# Changing a nanobody against cobaltochelatase CobN, round by round

The surface this nanobody covered on bacterial cobaltochelatase CobN was a largely hydrophobic patch of strands, with a helix along one side and loops carrying charged and polar groups around the rim. All structures and binding effects here were computed, and none was tested experimentally.

Target sequence: MLKIVAIVWQSYYNMLLKASKDIKDFSVKVYSVRALENERQKLEDALKELDDADIVFFYRSNESVWEEIERKVKEGGIKGKIVCLGHDPSYWTLSNWSRTLGSL

Starting nanobody: DVQLVESGGGLVQAGGSLGLSCAASGTTFGFVIMGWYRQAPGKQREMVATSISDGITYYADSAKGRFTISRDNAKNTVYLQMNSLKPEDTAVYYCNYLLLTPNPVFERYWGQGTQVTVSS

Computed backbone of the complex, before any changes:
């Protein structure tokens, strides 16, 4: 089963979580970055989930916990495709996807 | 909105081949996962093939080695080449787009389906 793990800015969490519940043919896990900032065990669980995800989706914001998330990505253990979006285009460089569809 | 139209279905003898296509129209943003699904009468819809990106594909066990998903970005079209067809491949085949948009919404679009019938 294809596995998607998403870590997103709090403002988008509920919308993305609701949309993910209609996707039953994939394994979809959605994390709020604010929850991860506040709960160390949740952060560790989310980082572990990235290891075997087929798709990693980030909507990056400015919380300091993003630095730890990016460090995990840059360690090179993630096998899946990484799509990193956000309001600041400098965030998008974390992506290892060779193409972006549409405009931002 | 994205609209998906499948074509290429029909009647074929066992051991034969068919090529399906799915043309997408409308505005798309973000990262797109493309797939082919099928539904036989009285059964649940099942994944057949998924394209995550250029060269990265996933197949159901029943399709491995016989089916090939591909895409033409210039035409906004995804294809399913089906070889060595068996009567159990008889189903309505649907294409599917899953969009991960810049306003992080998972948007899923389905075509209306194309019938594939494999006779013995």
């Amino acid at each position: 089963m294809l596995k998607i793990v998403a870590i997103v800015w709090q403002s988008y969490y509920n919308m993305l979580l609701k949309a993910s519940k209609d996707i039953k043919d994939f394994s979809v896990k959605v994390y709020s970055v604010r929850a991860l900032e506040n709960e160390r065990q949740k952060l560790e669980d989310a980082l572990k989930e990235l290891d075997d995800a087929d798709i990693v989706f980030f909507y990056r914001s400015n919380e300091s916990v993003w630095e730890e998330i990016e460090r995990k990505v840059k360690e090179g253990g993630i096998k899946g495709k990484i799509v990193c979006l956000g309001h600041d285009p400098s965030y998008w460089t974390l992506s290892n996807w060779s193409r972006t569809l549409g405009s931002l | 909105d994205v609209q998906l139209v499948e074509s290429g279905g029909g009647l074929v003898q066992a051991g034969g081949s068919l090529g399906l296509s799915c043309a997408a129209s409308g505005t798309t943003f973000g990262f797109v996962i493309m797939g082919w699904y099928r539904q036989a009468p009285g059964k649940q819809r099942e994944m057949v093939a998924t394209s995550i990106s250029d060269g990265i594909t996933y197949y159901a066990d029943s399709a491995k080695g016989r089916f090939t998903i591909s895409r033409d970005n210039a035409k906004n079209t995804v294809y399913l080449q089906m070889n060595s067809l068996k009567p159990e491949d008889t189903a309505v085949y649907y294409c599917n787009y899953l969009l991960l948009t810049p306003n992080p919404v998972f948007e899923r679009y389905w075509g209306q389906g194309t019938q594939v019938t494999v006779s013995s």

Numbering runs sequentially along each chain rather than following an antibody scheme. Every change was made in the nanobody, on the best design so far.

## Round 1: Position 100

Predicted binding after changing leucine 100 to alanine was far worse than that of the starting design. This CDR3 leucine had rested against Phe57 on a target strand, and with alanine the nanobody could not be placed reliably. A lone methyl group probably left too much of that hydrophobic spot unfilled.

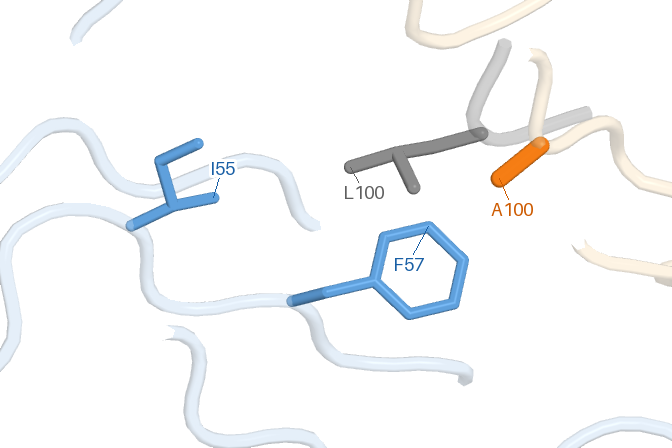
Leucine 100 to alanine beside target Ile55 and Phe57, with the old side chain gray, the new one orange and target residues blue. Each close-up shows one of several predicted models, with close polar atoms joined by dashes; the text counts only contacts that most of the models share.

## Round 2: Position 100

Changing leucine 100 to tryptophan left the nanobody a weaker predicted binder. The indole kept the contact with target Phe57 and reached Ile4, while the nanobody's Phe106 picked up target Ala19. Added contact did not help, perhaps because the broad, rigid ring fitted less comfortably than leucine.

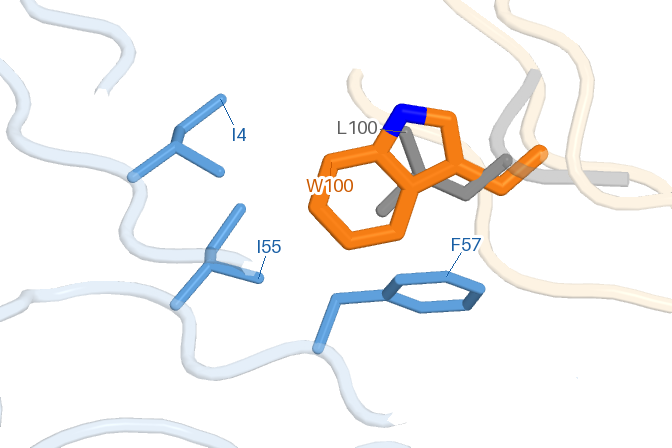
Leucine 100 to tryptophan near target Ile4, Ile55 and Phe57.

## Round 3: Position 53

The nanobody with serine 53 changed to aspartate was a far stronger predicted hit, and became the best design so far. In CDR2, serine had simply leaned on target Trp97. Aspartate kept that contact, formed a salt bridge with target Lys81, and hydrogen-bonded to both the side chain and backbone of Ser98. A short carboxylate appeared well suited to this cluster of positive charge and hydrogen-bond donors.

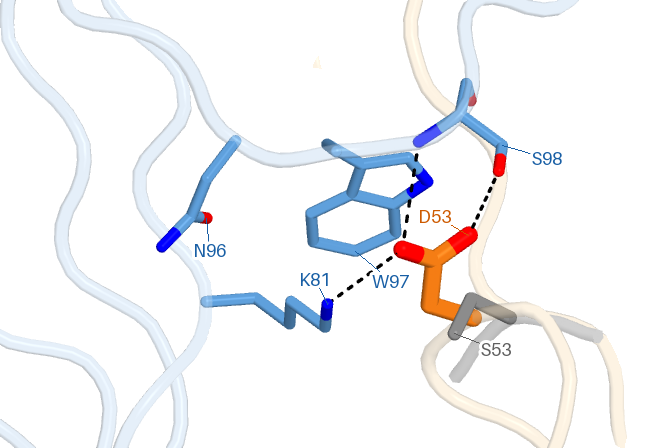
Serine 53 to aspartate among target Lys81, Trp97 and Ser98.

## Round 4: Positions 53 and 105

Following the changes of aspartate 53 to serine and valine 105 to glutamine, predicted affinity decreased relative to the best design so far. Serine gave up the bonds to target Lys81 and Ser98. In CDR3, valine had touched Tyr12, Met15 and Leu16 of the target helix, whereas glutamine kept only Met15. Undoing round 3 was a likely cause, and glutamine's own effect could not be separated.

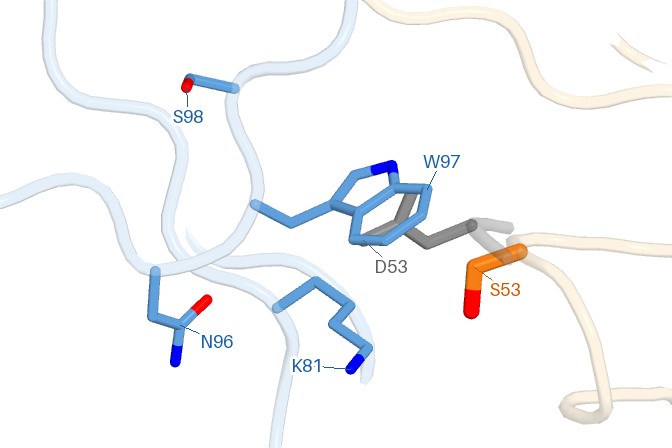
Aspartate 53 to serine beside target Lys81, Trp97 and Ser98.

## Round 5: Position 102

Modelled binding after changing proline 102 to glutamate was about on par with the best design so far, so proline stayed. Glutamate preserved this CDR3 residue's contacts with target Tyr59 and Leu85 and added Tyr12, but gained no salt bridge. The position seemed tolerant of quite different chemistry.

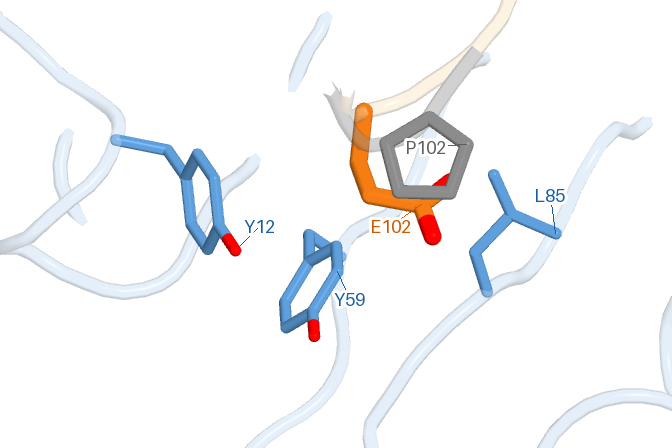
Proline 102 to glutamate near target Tyr12, Tyr59 and Leu85.

## Round 6: Position 100

Changing leucine 100 to lysine left the nanobody a much weaker predicted binder, with no dependable bound arrangement. In the Asp53 design, leucine lay among target Ile55, Phe57 and Trp97. Burying a positive charge between those nonpolar side chains would probably have been costly.

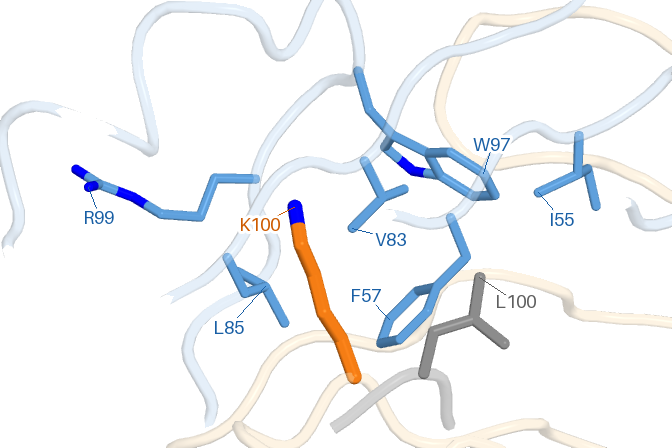
Leucine 100 to lysine, overlaid on the earlier design's pose, near target Ile55, Phe57 and Trp97.

## Round 7: Positions 53 and 98

The nanobody with aspartate 53 changed to glycine and leucine 98 to valine was a weaker predicted hit. Glycine only brushed target Lys81 and Trp97, without the salt bridge or hydrogen bonds. The shorter valine in CDR3 still met target Phe26 but no longer reached Ile23. Either loss could have contributed.

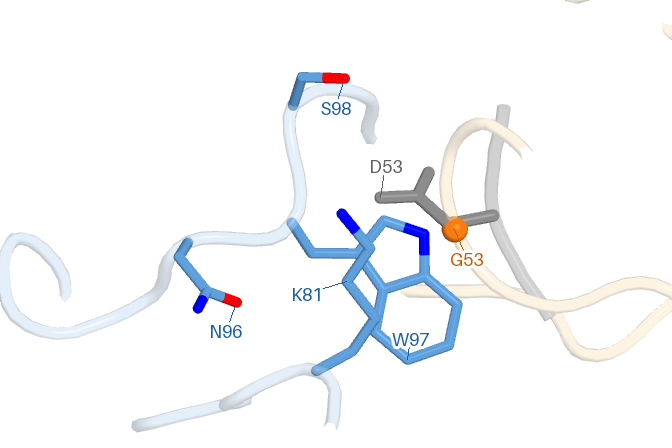
Aspartate 53 to glycine beside target Lys81, Trp97 and Ser98.

## Round 8: Positions 28 and 108

Following the changes of threonine 28 to arginine and arginine 108 to lysine, predicted affinity decreased sharply. Both residues at CDR1 position 28 merely skimmed the target's C-terminal end. In CDR3, lysine traded arginine's salt bridge with target Asp25 for a hydrogen bond to the Asp22 backbone, and the nanobody's Phe106 lost target Ile4 and Phe57. The missing salt bridge was a plausible cause, though neither change was tried alone.

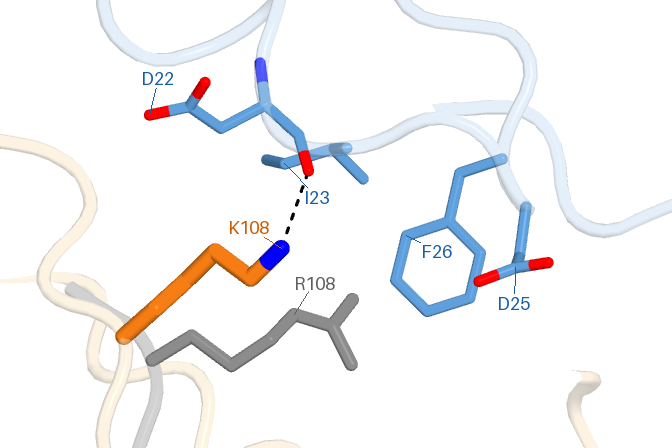
Arginine 108 to lysine near target Asp22 and Asp25.

## Round 9: Position 58

Computed binding after changing tyrosine 58 to lysine was worse than that of the best design so far. Lysine retained this CDR2 residue's contact with target Leu2 and added a salt bridge to Asp54. However, the nanobody's Leu100 lost target Trp97, and its Phe106 lost Ile4 and Phe57. A charge pair at the rim apparently could not make up for the lost ring and poorer packing.

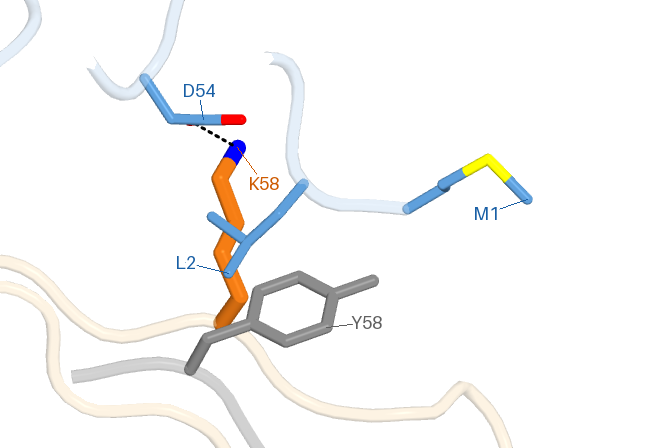
Tyrosine 58 to lysine beside target Leu2 and Asp54.

## Round 10: Position 52

Changing isoleucine 52 to lysine left the nanobody a far weaker predicted binder, and its placement became uncertain. This CDR2 isoleucine had nestled between target Leu2, Ile55, Lys81 and Trp97. Lysine would have brought charge into a mostly hydrophobic site, close to the like-charged Lys81.

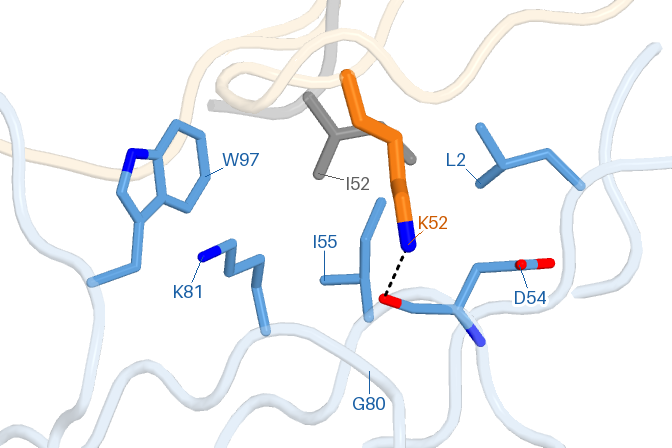
Isoleucine 52 to lysine among target Leu2, Ile55, Lys81 and Trp97.

## Round 11: Position 52

The nanobody with isoleucine 52 changed to tryptophan was a much weaker predicted hit, again without a trustworthy model of the complex. Hydrophobicity alone was evidently insufficient. The space between target Leu2, Ile55 and Trp97 probably suited a compact, branched side chain better than an indole.

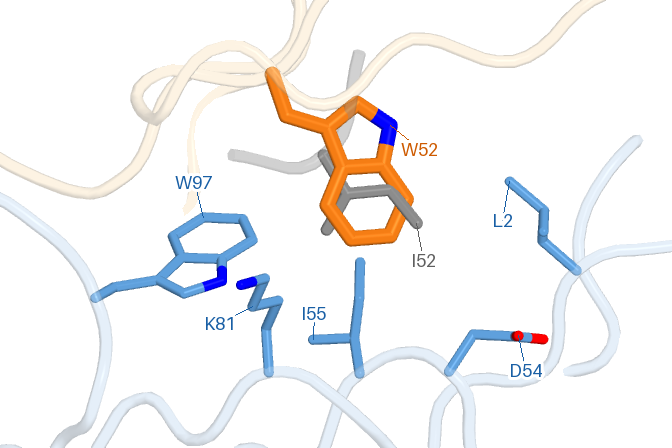
Isoleucine 52 to tryptophan among target Leu2, Ile55, Lys81 and Trp97.

## Round 12: Position 100

Following the change of leucine 100 to asparagine, predicted affinity fell steeply, and no convincing binding mode emerged. Asparagine is close to leucine in shape, so polarity was the likelier problem. Its amide would have shed water to sit against target Ile55, Phe57 and Trp97, with little in return.

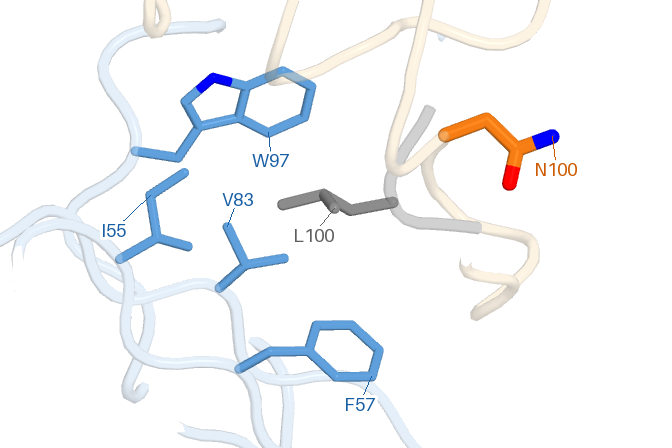
Leucine 100 to asparagine near target Ile55, Phe57 and Trp97.

## Round 13: Position 106

Predicted binding after changing phenylalanine 106 to valine was far worse than that of the best design so far. The CDR3 ring had spanned from target Leu16 and Ile23 to the strand residues Ile4 and Phe57. Valine touched Leu16, Ala19 and Ile23 but fell short of the strands, probably leaving the bottom of the groove empty.

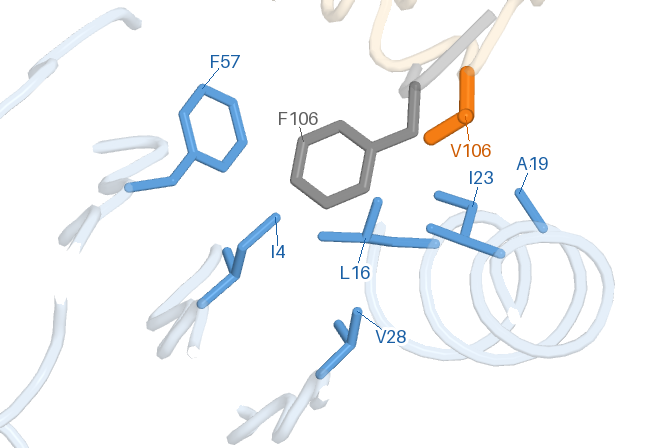
Phenylalanine 106 to valine among target Ile4, Leu16, Ile23 and Phe57.

## Round 14: Position 58

Changing tyrosine 58 to histidine left the nanobody a weaker predicted binder. Histidine stayed against target Leu2 and gained a hydrogen bond to Asp54, so the contacts did not explain the drop. As with lysine, a new polar bond did not pay for replacing tyrosine.

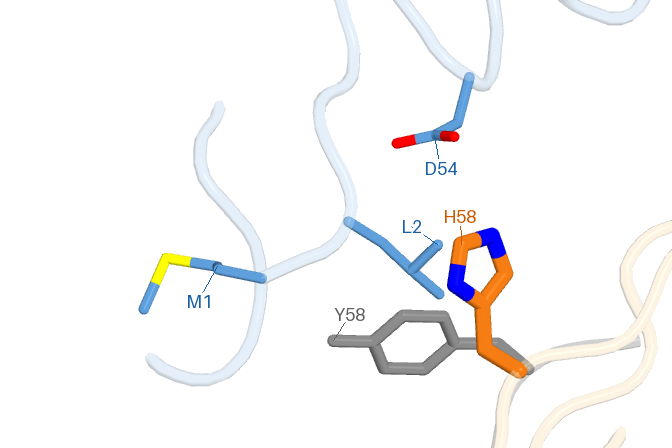
Tyrosine 58 to histidine beside target Leu2 and Asp54.

## Round 15: Position 100

The nanobody with leucine 100 changed to glutamate was a far weaker predicted hit and could not be positioned with any certainty. Negative charge fared as poorly as positive, suggesting that the site formed by target Ile55, Phe57 and Trp97 disfavored charge of either sign.

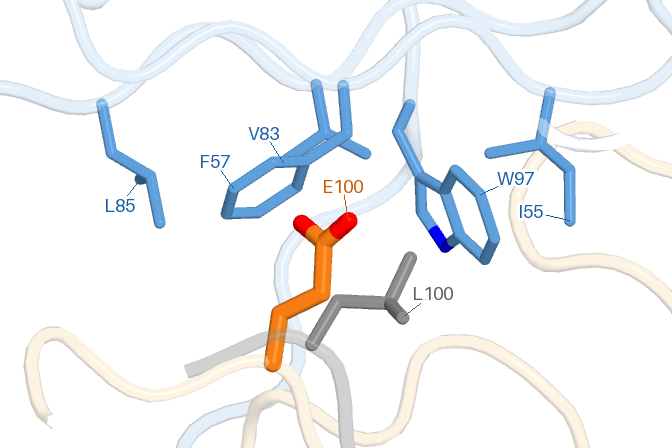
Leucine 100 to glutamate, overlaid on the earlier design's pose, near target Ile55, Phe57 and Trp97.

## Round 16: Position 105

Following the change of valine 105 to asparagine, predicted affinity increased, and asparagine was carried forward alongside Asp53. Valine had pressed against target Tyr12, Met15 and Leu16, whereas asparagine only grazed that helix. The neighboring Pro104 gained target Tyr12 and Phe57, and Phe31 in CDR1 gained Ile55, though some CDR2 contacts were lost. The benefit may have come indirectly, from CDR3 settling differently.

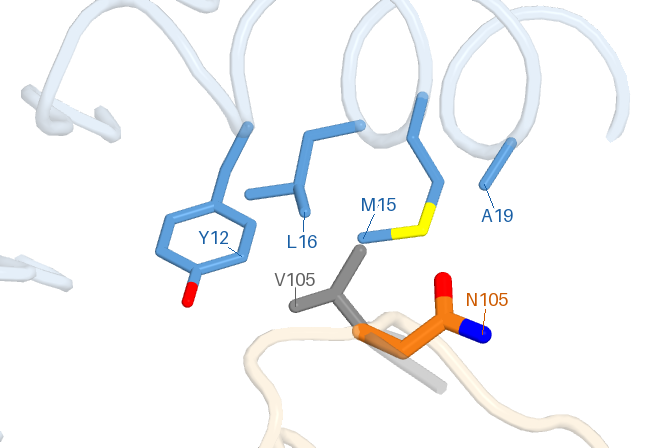
Valine 105 to asparagine near target Tyr12, Met15 and Leu16.

## Round 17: Positions 28 and 103

Modelled binding after changing threonine 28 to isoleucine and asparagine 103 to proline was better than that of the best design so far, and both were kept. Isoleucine made no lasting target contact. Proline lay against target Tyr12, which asparagine had hardly reached, and may also have stiffened CDR3. The nanobody's Ile52 gained target Lys81 and Trp97 as well. Neither change was isolated, so the credit remained shared.

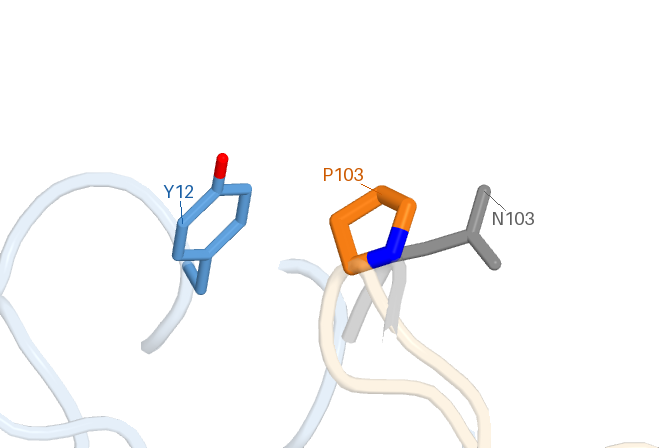
Asparagine 103 to proline beside target Tyr12.

## Round 18: Position 53

Changing aspartate 53 to phenylalanine left the nanobody a much weaker predicted binder. Aspartate had been salt-bridged to target Lys81 and hydrogen-bonded to Trp97 and Ser98, whereas the ring merely leaned on Lys81. The nanobody's Ile52 also lost Trp97. Nonpolar bulk appeared to be no substitute for that polar network.

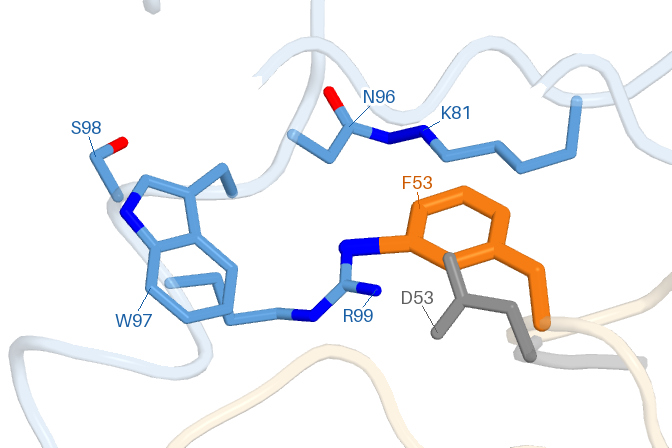
Aspartate 53 to phenylalanine among target Lys81, Trp97 and Ser98.

## Round 19: Positions 100 and 106

The nanobody with leucine 100 changed to isoleucine and phenylalanine 106 to tyrosine was a far weaker predicted hit. Isoleucine still touched target Phe57, and tyrosine kept most of the ring's partners but lost Ile4. A buried hydroxyl or isoleucine's different branching could have been responsible, but these modest contact differences did not settle it.

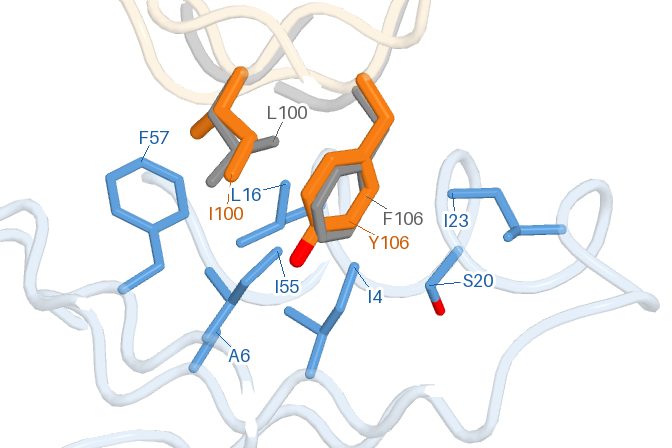
Leucine 100 to isoleucine and phenylalanine 106 to tyrosine near target Ile4, Leu16, Ile23 and Phe57.

## What the predictions favored

The overall best design came from round 17 and carried Ile28, Asp53, Pro103 and Asn105. Its interface was modelled with confidence, and its predicted binding was far better than at the start.

Final nanobody: DVQLVESGGGLVQAGGSLGLSCAASGTIFGFVIMGWYRQAPGKQREMVATSIDDGITYYADSAKGRFTISRDNAKNTVYLQMNSLKPEDTAVYYCNYLLLTPPPNFERYWGQGTQVTVSS

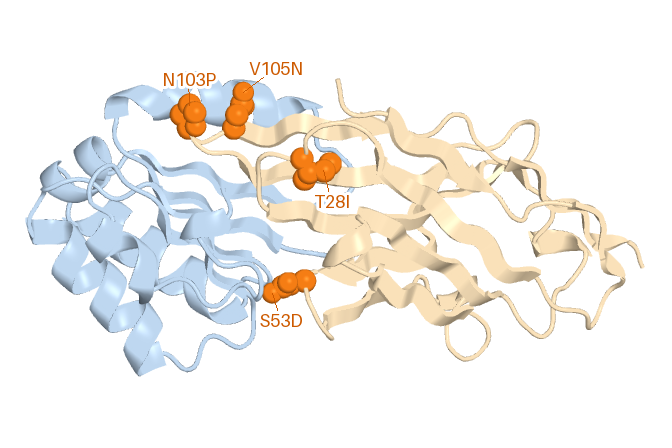
The final complex, with the target pale blue, the nanobody pale orange and side chains differing from the start as orange spheres.

The predictions favored closely fitted hydrophobic side chains at the center: Leu100 against target Phe57, Phe106 between the target's helix and strands, and Ile52 between target Leu2, Ile55 and Trp97. At the rim they favored Asp53, bonded to target Lys81, Trp97 and Ser98, and Tyr58 against target Leu2. Keeping Arg108 opposite target Asp25 and Leu98 against Ile23 and Phe26 looked prudent, although each was only replaced in a pair of changes.

The stretch of CDR3 beside the target helix had more latitude, tolerating glutamate at 102, preferring asparagine to valine at 105, and doing well with Pro103 together with Ile28. The predictions argued against charge or extra bulk at 52 and 100, polarity at 100, smaller side chains at 100 or 106, and giving up the carboxylate at 53.